User: How can a nanobody grip a surface that mixes greasy side chains, charged groups and exposed strand backbone? The target is large ribosomal subunit protein uL18 from the Patescibacteria group, possibly just one domain of it.

Target sequence: MKTKNEKRLRRKLRIRAKVSGTKDRPRMAVFRSNTSLYVQMIDDGTGRTLMAASIKGASMVNAKKLGTDIVVLAKKHHIKAVVFDRGGYRYHGVVKVLADAVREGGLLV

Starting nanobody: QVQLVESGGGSVQAGGSLRLSCAASGYTDRIVDMAWFRQAPGKGDERVAVIFTRFRKPNYADSVKGRFTISQDNAKNTVYLQMNSLKPEDTALYYCASISVGLLSGNYDNWGQGTQVTVSS

The predicted pose of the binder on its target:
């Protein structure tokens, strides 16, 4: 019988294995610094960042603007879908607003 | 802008080790990726390693996997390339590059001048 800790570890490993991007469906990775919000779209197969943007201030308004801006860039490069990687952040607040803005902009999230 | 300055190159015998450094200055808080490239005589450029600096996640070319390690300092201004089990085929000009936010295509927008690594048999 597996211990509680072993079961937790296996769940963490499965979650990491599920979040991987390709050229056609890149990983949309989110990072918050003390002063800014960052987003990258990454093709994990080649280790390449396809696009990246940031905005100063990690507010809800700025998260929506950042999401809208990155969708415009993604569409210019014919990207129709992403794999959302919340980067260990909870799925609420500015992270949720960013994901919602991307979804509202027409990318499959 | 971002300036990249490499150091740590030199001559070493096969099987030896070297540690390269790439120091970034300028608008470094906008950097999202840093990479090491090499150009051997008569060959094109090869990206040997990249680190996604915000996530500290590396990626390697097959030719160096298991022998080279890319890492970064806590301030994210310097990346390192630890090169172990060096082979004569690793002889090249090694240079670093970075990607900053605001680029549409994700091309490397800053390049260093390079540091020479020579591996003799």
């Amino acid at each position: 019988m597996k211990t509680k800790n072993e079961k937790r570890l296996r769940r963490k490993l499965r979650i990491r294995a599920k979040v991987s991007g390709t050229k056609d469906r890149p990983r949309m990775a989110v990072f918050r610094s003390n002063t800014s919000l960052y987003v990258q779209m990454i093709d994990d197969g080649t280790g390449r960042t396809l696009m990246a943007a940031s905005i100063k201030g990690a507010s809800m308004v700025n998260a929506k603007k950042l999401g809208t801006d990155i969708v415009v860039l993604a569409k210019k490069h014919h990207i129709k879908a992403v794999v959302f990687d919340r980067g260990g952040y909870r799925y609420h607040g500015v992270v949720k607003v960013l994901a919602d803005a991307v979804r509202e902009g027409g990318l499959l999230v | 802008q971002v300036q990249l300055v490499e150091s740590g190159g030199g001559s070493v015998q096969a099987g030896g080790s070297l540690r390269l450094s790439c120091a970034a200055s300028g608008y470094t808080d906008r950097i999202v990726d840093m990479a090491w490239f090499r150009q051997a005589p008569g060959k094109g450029d090869e990206r040997v390693a990249v680190i996604f600096t915000r996530f500290r996640k590396p990626n390697y070319a097959d030719s160096v996997k298991g022998r080279f390690t890319i890492s970064q300092d806590n301030a994210k201004n310097t990346v390192y390339l630890q090169m172990n089990s060096l082979k004569p085929e690793d002889t090249a000009l090694y240079y670093c590059a970075s990607i900053s936010v605001g680029l549409l295509s994700g091309n490397y927008d800053n390049w260093g001048q390079g540091t020479q690594v020579t591996v003799s048999s």

Expert: It has to cover the greasy patches while giving any polar group it buries a partner. Every structure and outcome here is a model's prediction, plausible but unconfirmed by experiment. Numbering runs sequentially along each chain, without an antibody scheme.

At the start, the binder's CDR1 hydrogen-bonds to target Y38, Q40 and T49. CDR2 rests against target F31, Y38, I42 and G47, and CDR3 pairs its backbone with the target strand at L50 and A52. Each round mutates the incumbent, the best binder so far, and is compared with it.

User: What does R54K, in CDR2, do?

Expert: It is predicted to bind better and becomes the incumbent. Lysine keeps arginine's packing against target F31 and Y38 but gives up the hydrogen bond to Y38. Meanwhile, CDR3 gains backbone hydrogen bonds, from S105 to target L50 and from G106 to target T49. The slimmer side chain may let the binder settle closer along that strand.

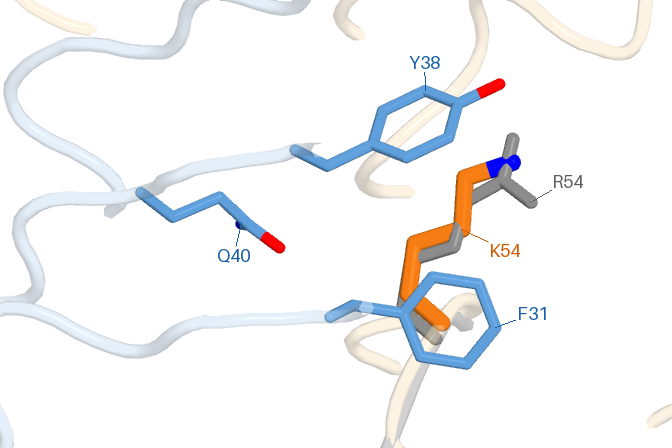
R54K beside target F31, Y38 and Q40, with the old side chain gray, the new one orange and target residues blue. These views use one predicted model apiece and draw its polar contacts as dashes; the description keeps to bonds found in a majority of the models.

User: And F52R, in the same loop?

Expert: Predicted binding is weaker, so F52 stays. Its ring lies on target I42 and G47. Arginine still reaches I42 and hydrogen-bonds to target T49 and the G47 backbone, but the packing on G47 goes, as does binder G106's bond to T49. A flat ring probably covers this patch better than a flexible, charged chain.

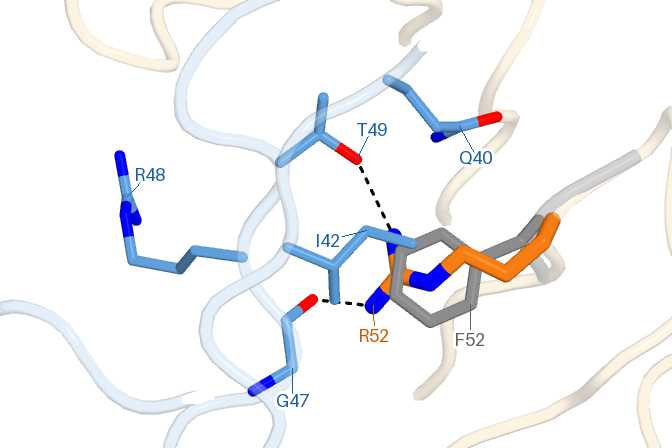
F52R with target Q40, I42, G47, R48 and T49.

User: How does G106S, in CDR3, fare?

Expert: It comes out behind in the prediction and is dropped. Glycine's backbone hydrogen-bonds to target R48 and T49, whereas serine only leans on target L50. Binder S105 also loses its backbone bond to L50, and binder V32 its contact with target A52. With these neighbours, adding a side chain seems to disturb the strand pairing.

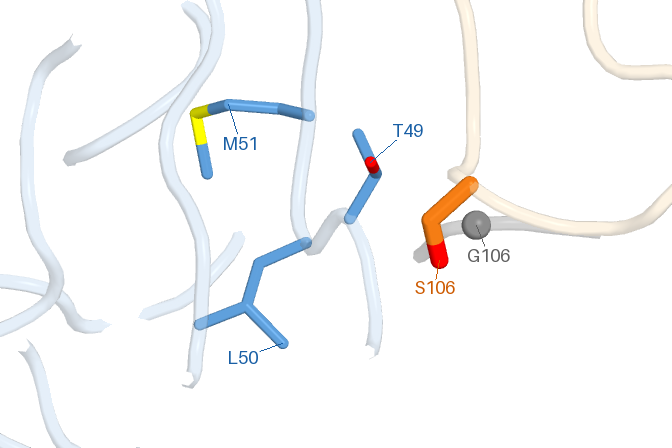
G106S with target T49, L50 and M51.

User: What about N59Y, in CDR2?

Expert: It is predicted to be tolerated, with no real change, and N59 remains. Asparagine sits against target G47. Tyrosine keeps that contact and also packs against and hydrogen-bonds to target D44. There is apparently room for a ring, but the added contacts bring no advantage.

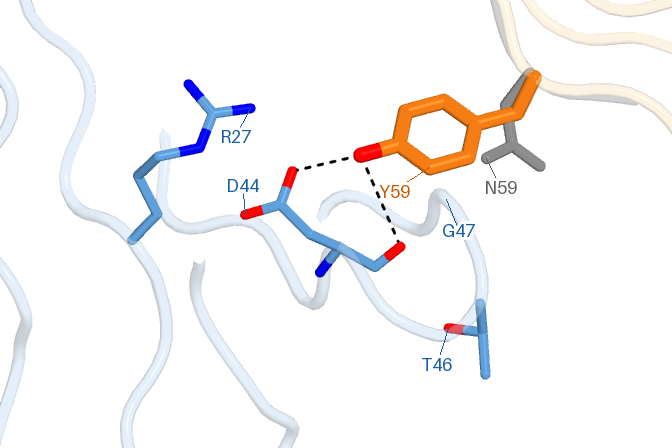
N59Y with target R27, D44, T46 and G47.

User: What happens with K54Q/V101L?

Expert: The pair is predicted to be severely damaging and is discarded. In the incumbent, K54 lies against target F31 and Y38, while CDR3's V101 nestles among target Y38, A52, A53 and S54. The variant has no reliable placement. Leucine may be too long for valine's niche, but the loss of lysine could matter too.

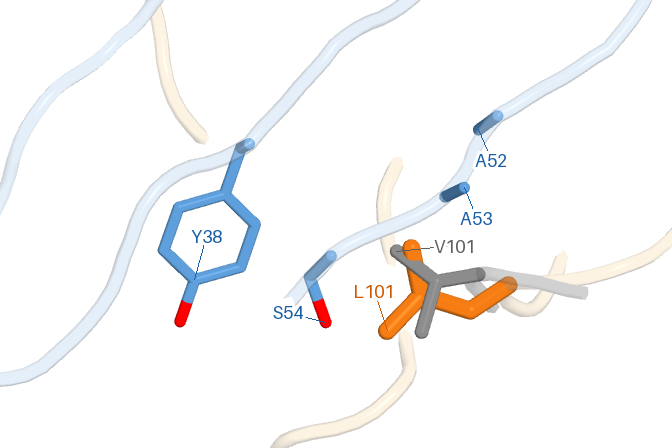
V101L with target Y38, A52, A53 and S54.

User: And F52P/K54M/V101L?

Expert: This one is predicted to bind far worse, and the incumbent stands. The model cannot dock it convincingly. Proline removes the ring covering target I42 and G47, while the other mutations alter both side chains flanking target Y38. Sharing V101L with the previous round makes leucine a suspect, though it never appears alone.

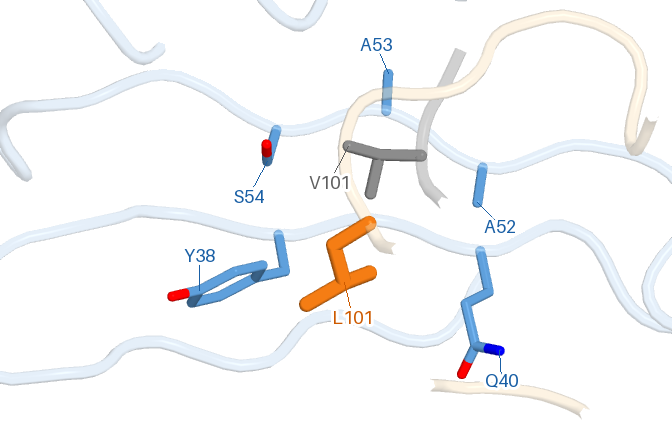
V101L with target Y38, Q40, A52, A53 and S54.

User: What does K57P do in CDR2?

Expert: The modelled interface deteriorates sharply, so K57 is retained. The lysine sits near target R27, and removing a like charge might seem helpful, yet no credible complex emerges. Proline restricts the backbone and lacks an amide hydrogen, so it may distort the loop. The old contact alone doesn't explain the loss.

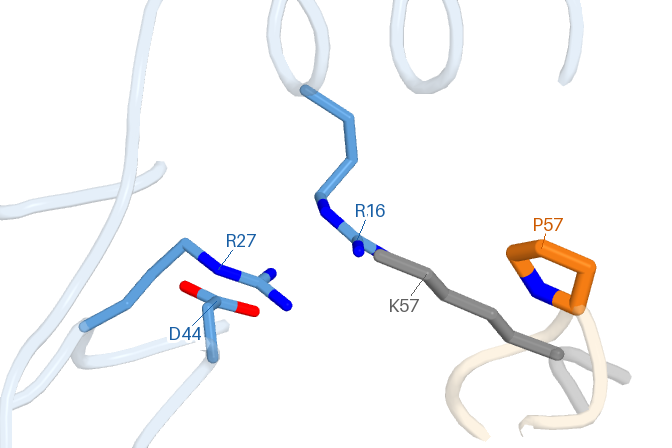
K57P with target R16, R27 and D44.

User: How about I99F/G102D, both in CDR3?

Expert: Predicted binding is much weaker, and neither is kept. I99 only grazes target T49, while G102 pairs backbone to backbone with target A52. The variant's position is too uncertain to read contacts from. A charged side chain may crowd the strand pairing, or the larger ring may reshape the loop.

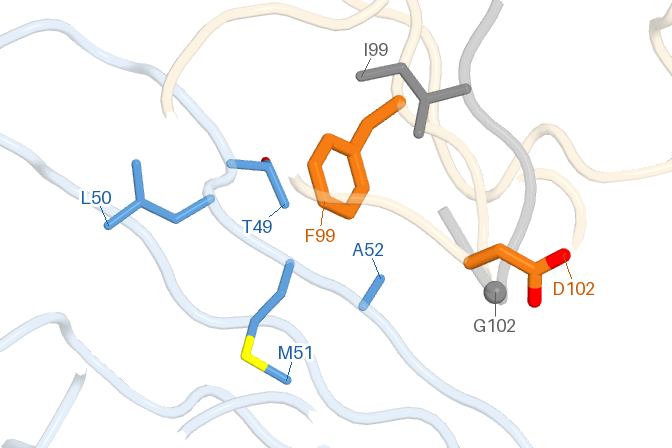
I99F/G102D with target T49, L50, M51 and A52.

User: What is the effect of F52A?

Expert: It is predicted to be damaging and is set aside. Alanine gives up the packing on target I42 and G47 and merely brushes target Q40. The binder's framework R47 loses its hydrogen bond to target G47, and a new salt bridge from binder K57 to target D44 doesn't compensate. As with arginine, the missing ring is the likely cause.

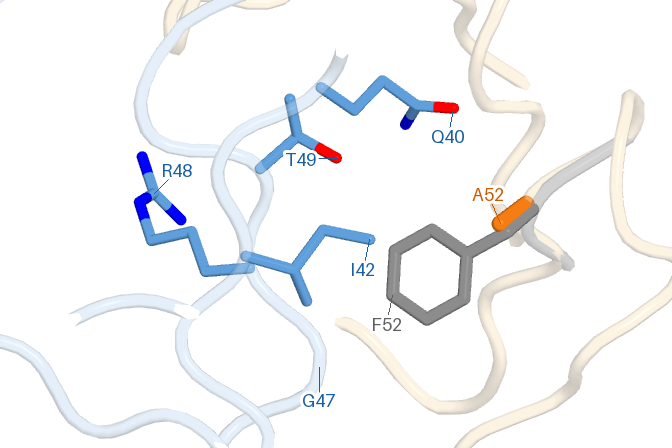
F52A with target Q40, I42, G47, R48 and T49.

User: And D33L/G106A, in CDR1 and CDR3?

Expert: That variant falls far behind in the prediction and goes no further. D33 hydrogen-bonds to target Q40 and T49, which leucine's side chain cannot do, and alanine adds a methyl where G106 meets the target backbone. Either could contribute, since no dependable complex is available to inspect.

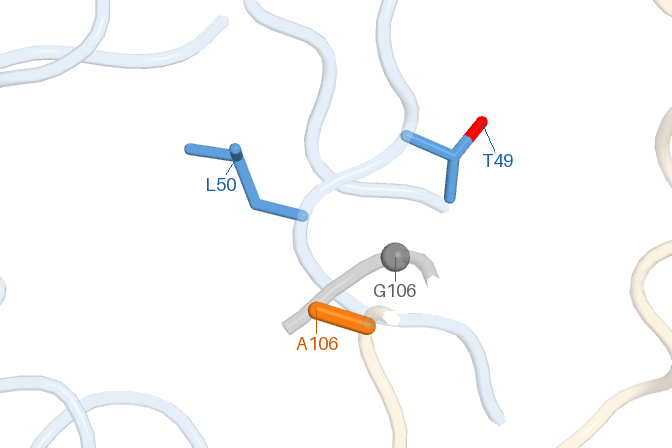
G106A with target T49 and L50, the variant overlaid on the earlier design's pose.

User: What comes of F55D/L104D, in CDR2 and CDR3?

Expert: The modelled interface improves, and this becomes the incumbent. F55 lay on target A29, V30 and F31; D55 instead forms a salt bridge with target R27, despite nearby target D85. L104 rested on target H77; D104 bridges to target K76. Binder V50 gains packing on target G47, and binder N59 bonds to the target D44 backbone, though binder G102 and S105 lose their strand pairing. Matching the target's positive charges plausibly outweighs those losses, but neither aspartate can be credited alone.

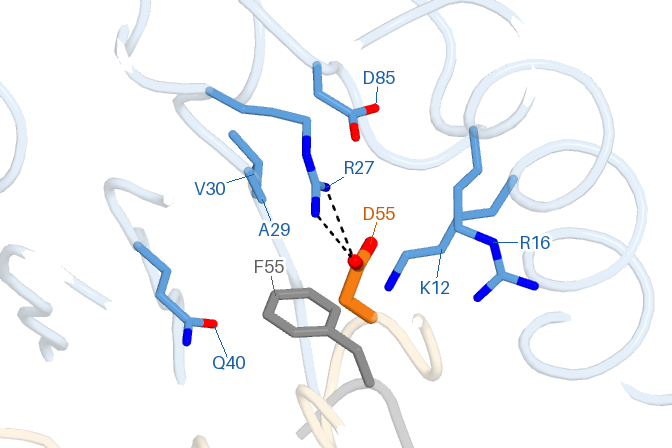
F55D with target K12, R16, R27, A29, V30, Q40 and D85.

User: What about D29R/V50G/D104S, one in each loop?

Expert: The set is predicted to bind much worse and is rejected. Previously, D29's backbone bonded to target Y38, V50 touched target G47, and D104 paired with target K76. Now the model finds no settled arrangement. Making the binder more positive may suit this basic target poorly, and glycine removes packing, but these effects cannot be separated.

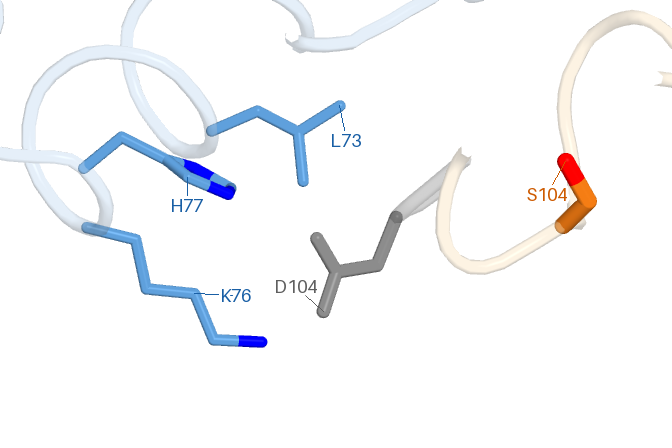
D104S with target L73, K76 and H77, the variant overlaid on the earlier design's pose.

User: And F52E/R56T/S105A?

Expert: These are predicted to be highly damaging together, leaving the incumbent in place. R56 in CDR2 has no lasting target contact, and S105 in CDR3 only skims target L50. Putting a charge in place of the ring on target I42 and G47 is therefore the likeliest cause, although that mutation is not isolated and the variant's docking is unreliable.

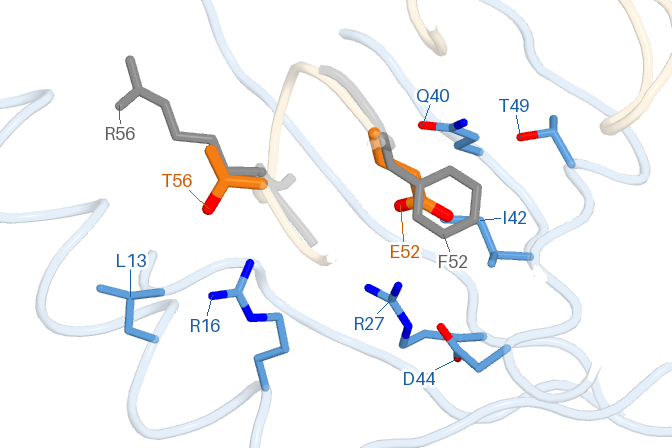
F52E/R56T with target L13, R16, R27, Q40, I42, D44 and T49, the variant overlaid on the earlier design's pose.

User: What does G106S do on the current incumbent?

Expert: Predicted binding is essentially unchanged, so it isn't adopted. Glycine now makes only glancing contact with target T49 and L50. Serine packs against L50 and binder S105 gains contact with target A52, but binder D104 loses its bridge to target K76. Unlike in round 3, glycine has no backbone bonds to forfeit, which may explain the tolerance.

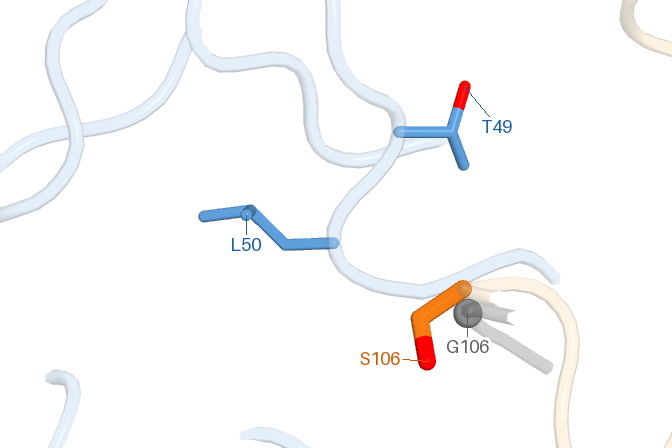
G106S with target T49 and L50.

User: How does P58T/S105L/G106S fare?

Expert: It comes out ahead in the prediction and takes over as incumbent. Where S105 hardly reached target L50, L105 packs against target H77. S106 now rests on target T49 and pairs its backbone with L50, and binder G102 regains its bond to target A52.

In CDR2, neither proline nor threonine at 58 holds a target contact, but neighbouring K57 gains packing on target R27 and a salt bridge with target D85. Since G106S alone was neutral, the gain seems to need at least one companion: leucine may brace CDR3, and threonine may relax CDR2.

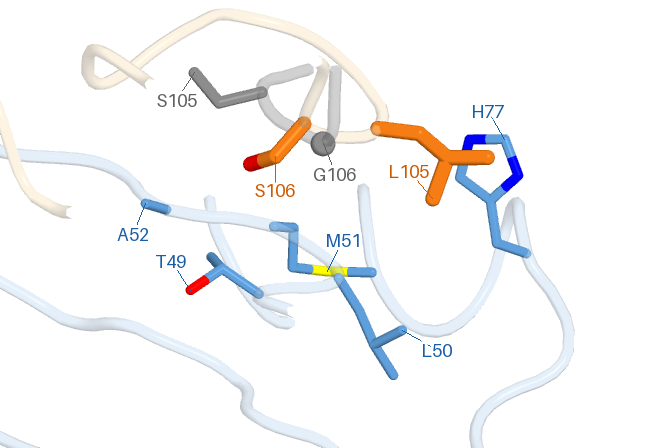
G106S and S105L with target T49, L50, M51, A52 and H77.

User: What happens with L105V?

Expert: Predicted binding is weaker, so leucine stays. The shorter valine loses target H77 and makes only faint contact with target L50, M51 and A52. Binder S106 also loses its packing on target T49 and its backbone bond to L50. This suggests leucine's reach helps hold the neighbouring backbone against the strand.

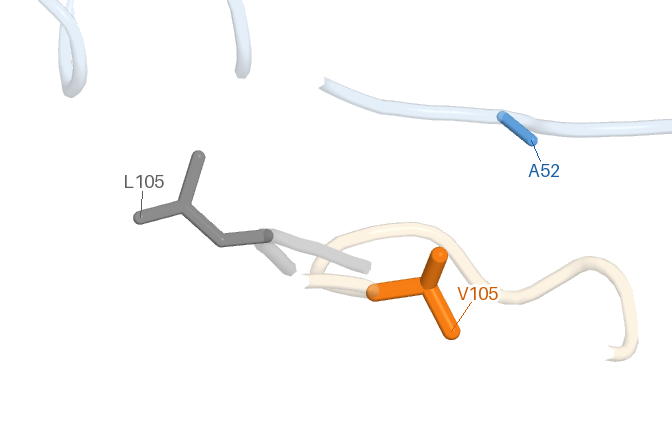
L105V with target A52, the old binder overlaid on the new pose.

User: And L103M, also in CDR3?

Expert: It is predicted to be tolerated without benefit, and L103 is kept. Leucine just brushes target L73, while methionine lies against target D69 in the same helix. Trading one peripheral contact for another appears to matter little.

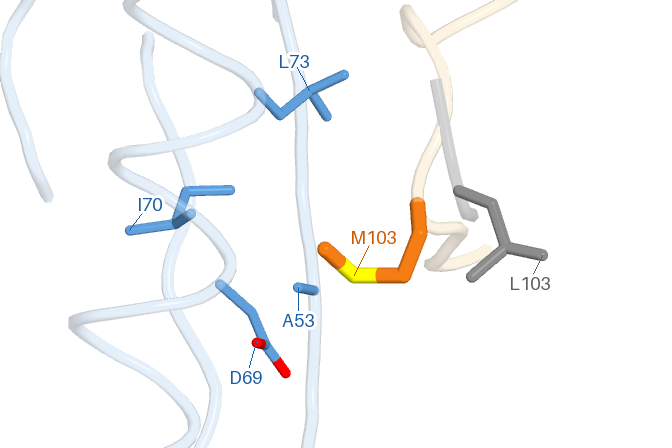
L103M with target A53, D69, I70 and L73.

User: Which design is best overall, and what does this target want?

Expert: The round 15 design, carrying R54K/F55D/P58T/L104D/S105L/G106S. It is predicted to bind far better than the start, with a confidently modelled interface.

Final nanobody: QVQLVESGGGSVQAGGSLRLSCAASGYTDRIVDMAWFRQAPGKGDERVAVIFTKDRKTNYADSVKGRFTISQDNAKNTVYLQMNSLKPEDTALYYCASISVGLDLSNYDNWGQGTQVTVSS

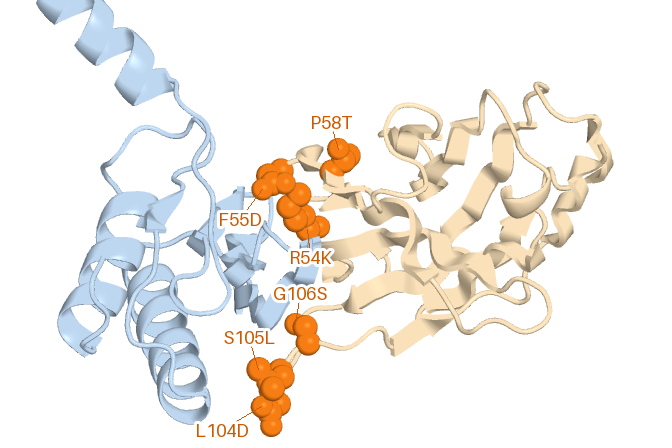
The whole final complex, with the target pale blue, the binder pale orange and side chains that differ from the start as orange spheres.

The predictions favor a packed centre with complementary charges around it. Binder F52 supplies a ring over target I42 and G47, while K54 and the compact V101 flank target Y38. Binder D33 provides a polar partner for target Q40 and T49. Along the target strand, the small G102 and S106 pair with A52 and L50, apparently helped by a leucine at 105 that reaches target H77.

At the edges, the favored arrangement sets binder D55 against target R27, D104 against target K76, and K57 against target D85, although these bridges arose in combined mutations. Binder positions 59 and 103 each accept the alternative tried.

The predictions argue against arginine or alanine at 52, proline at 57 and valine at 105. Changes to D33, V101 or G102 call for caution, though they were only tried alongside others. Serine at 106 is favored only in the right context, so judge it by whether CDR3 keeps its backbone paired with the target strand.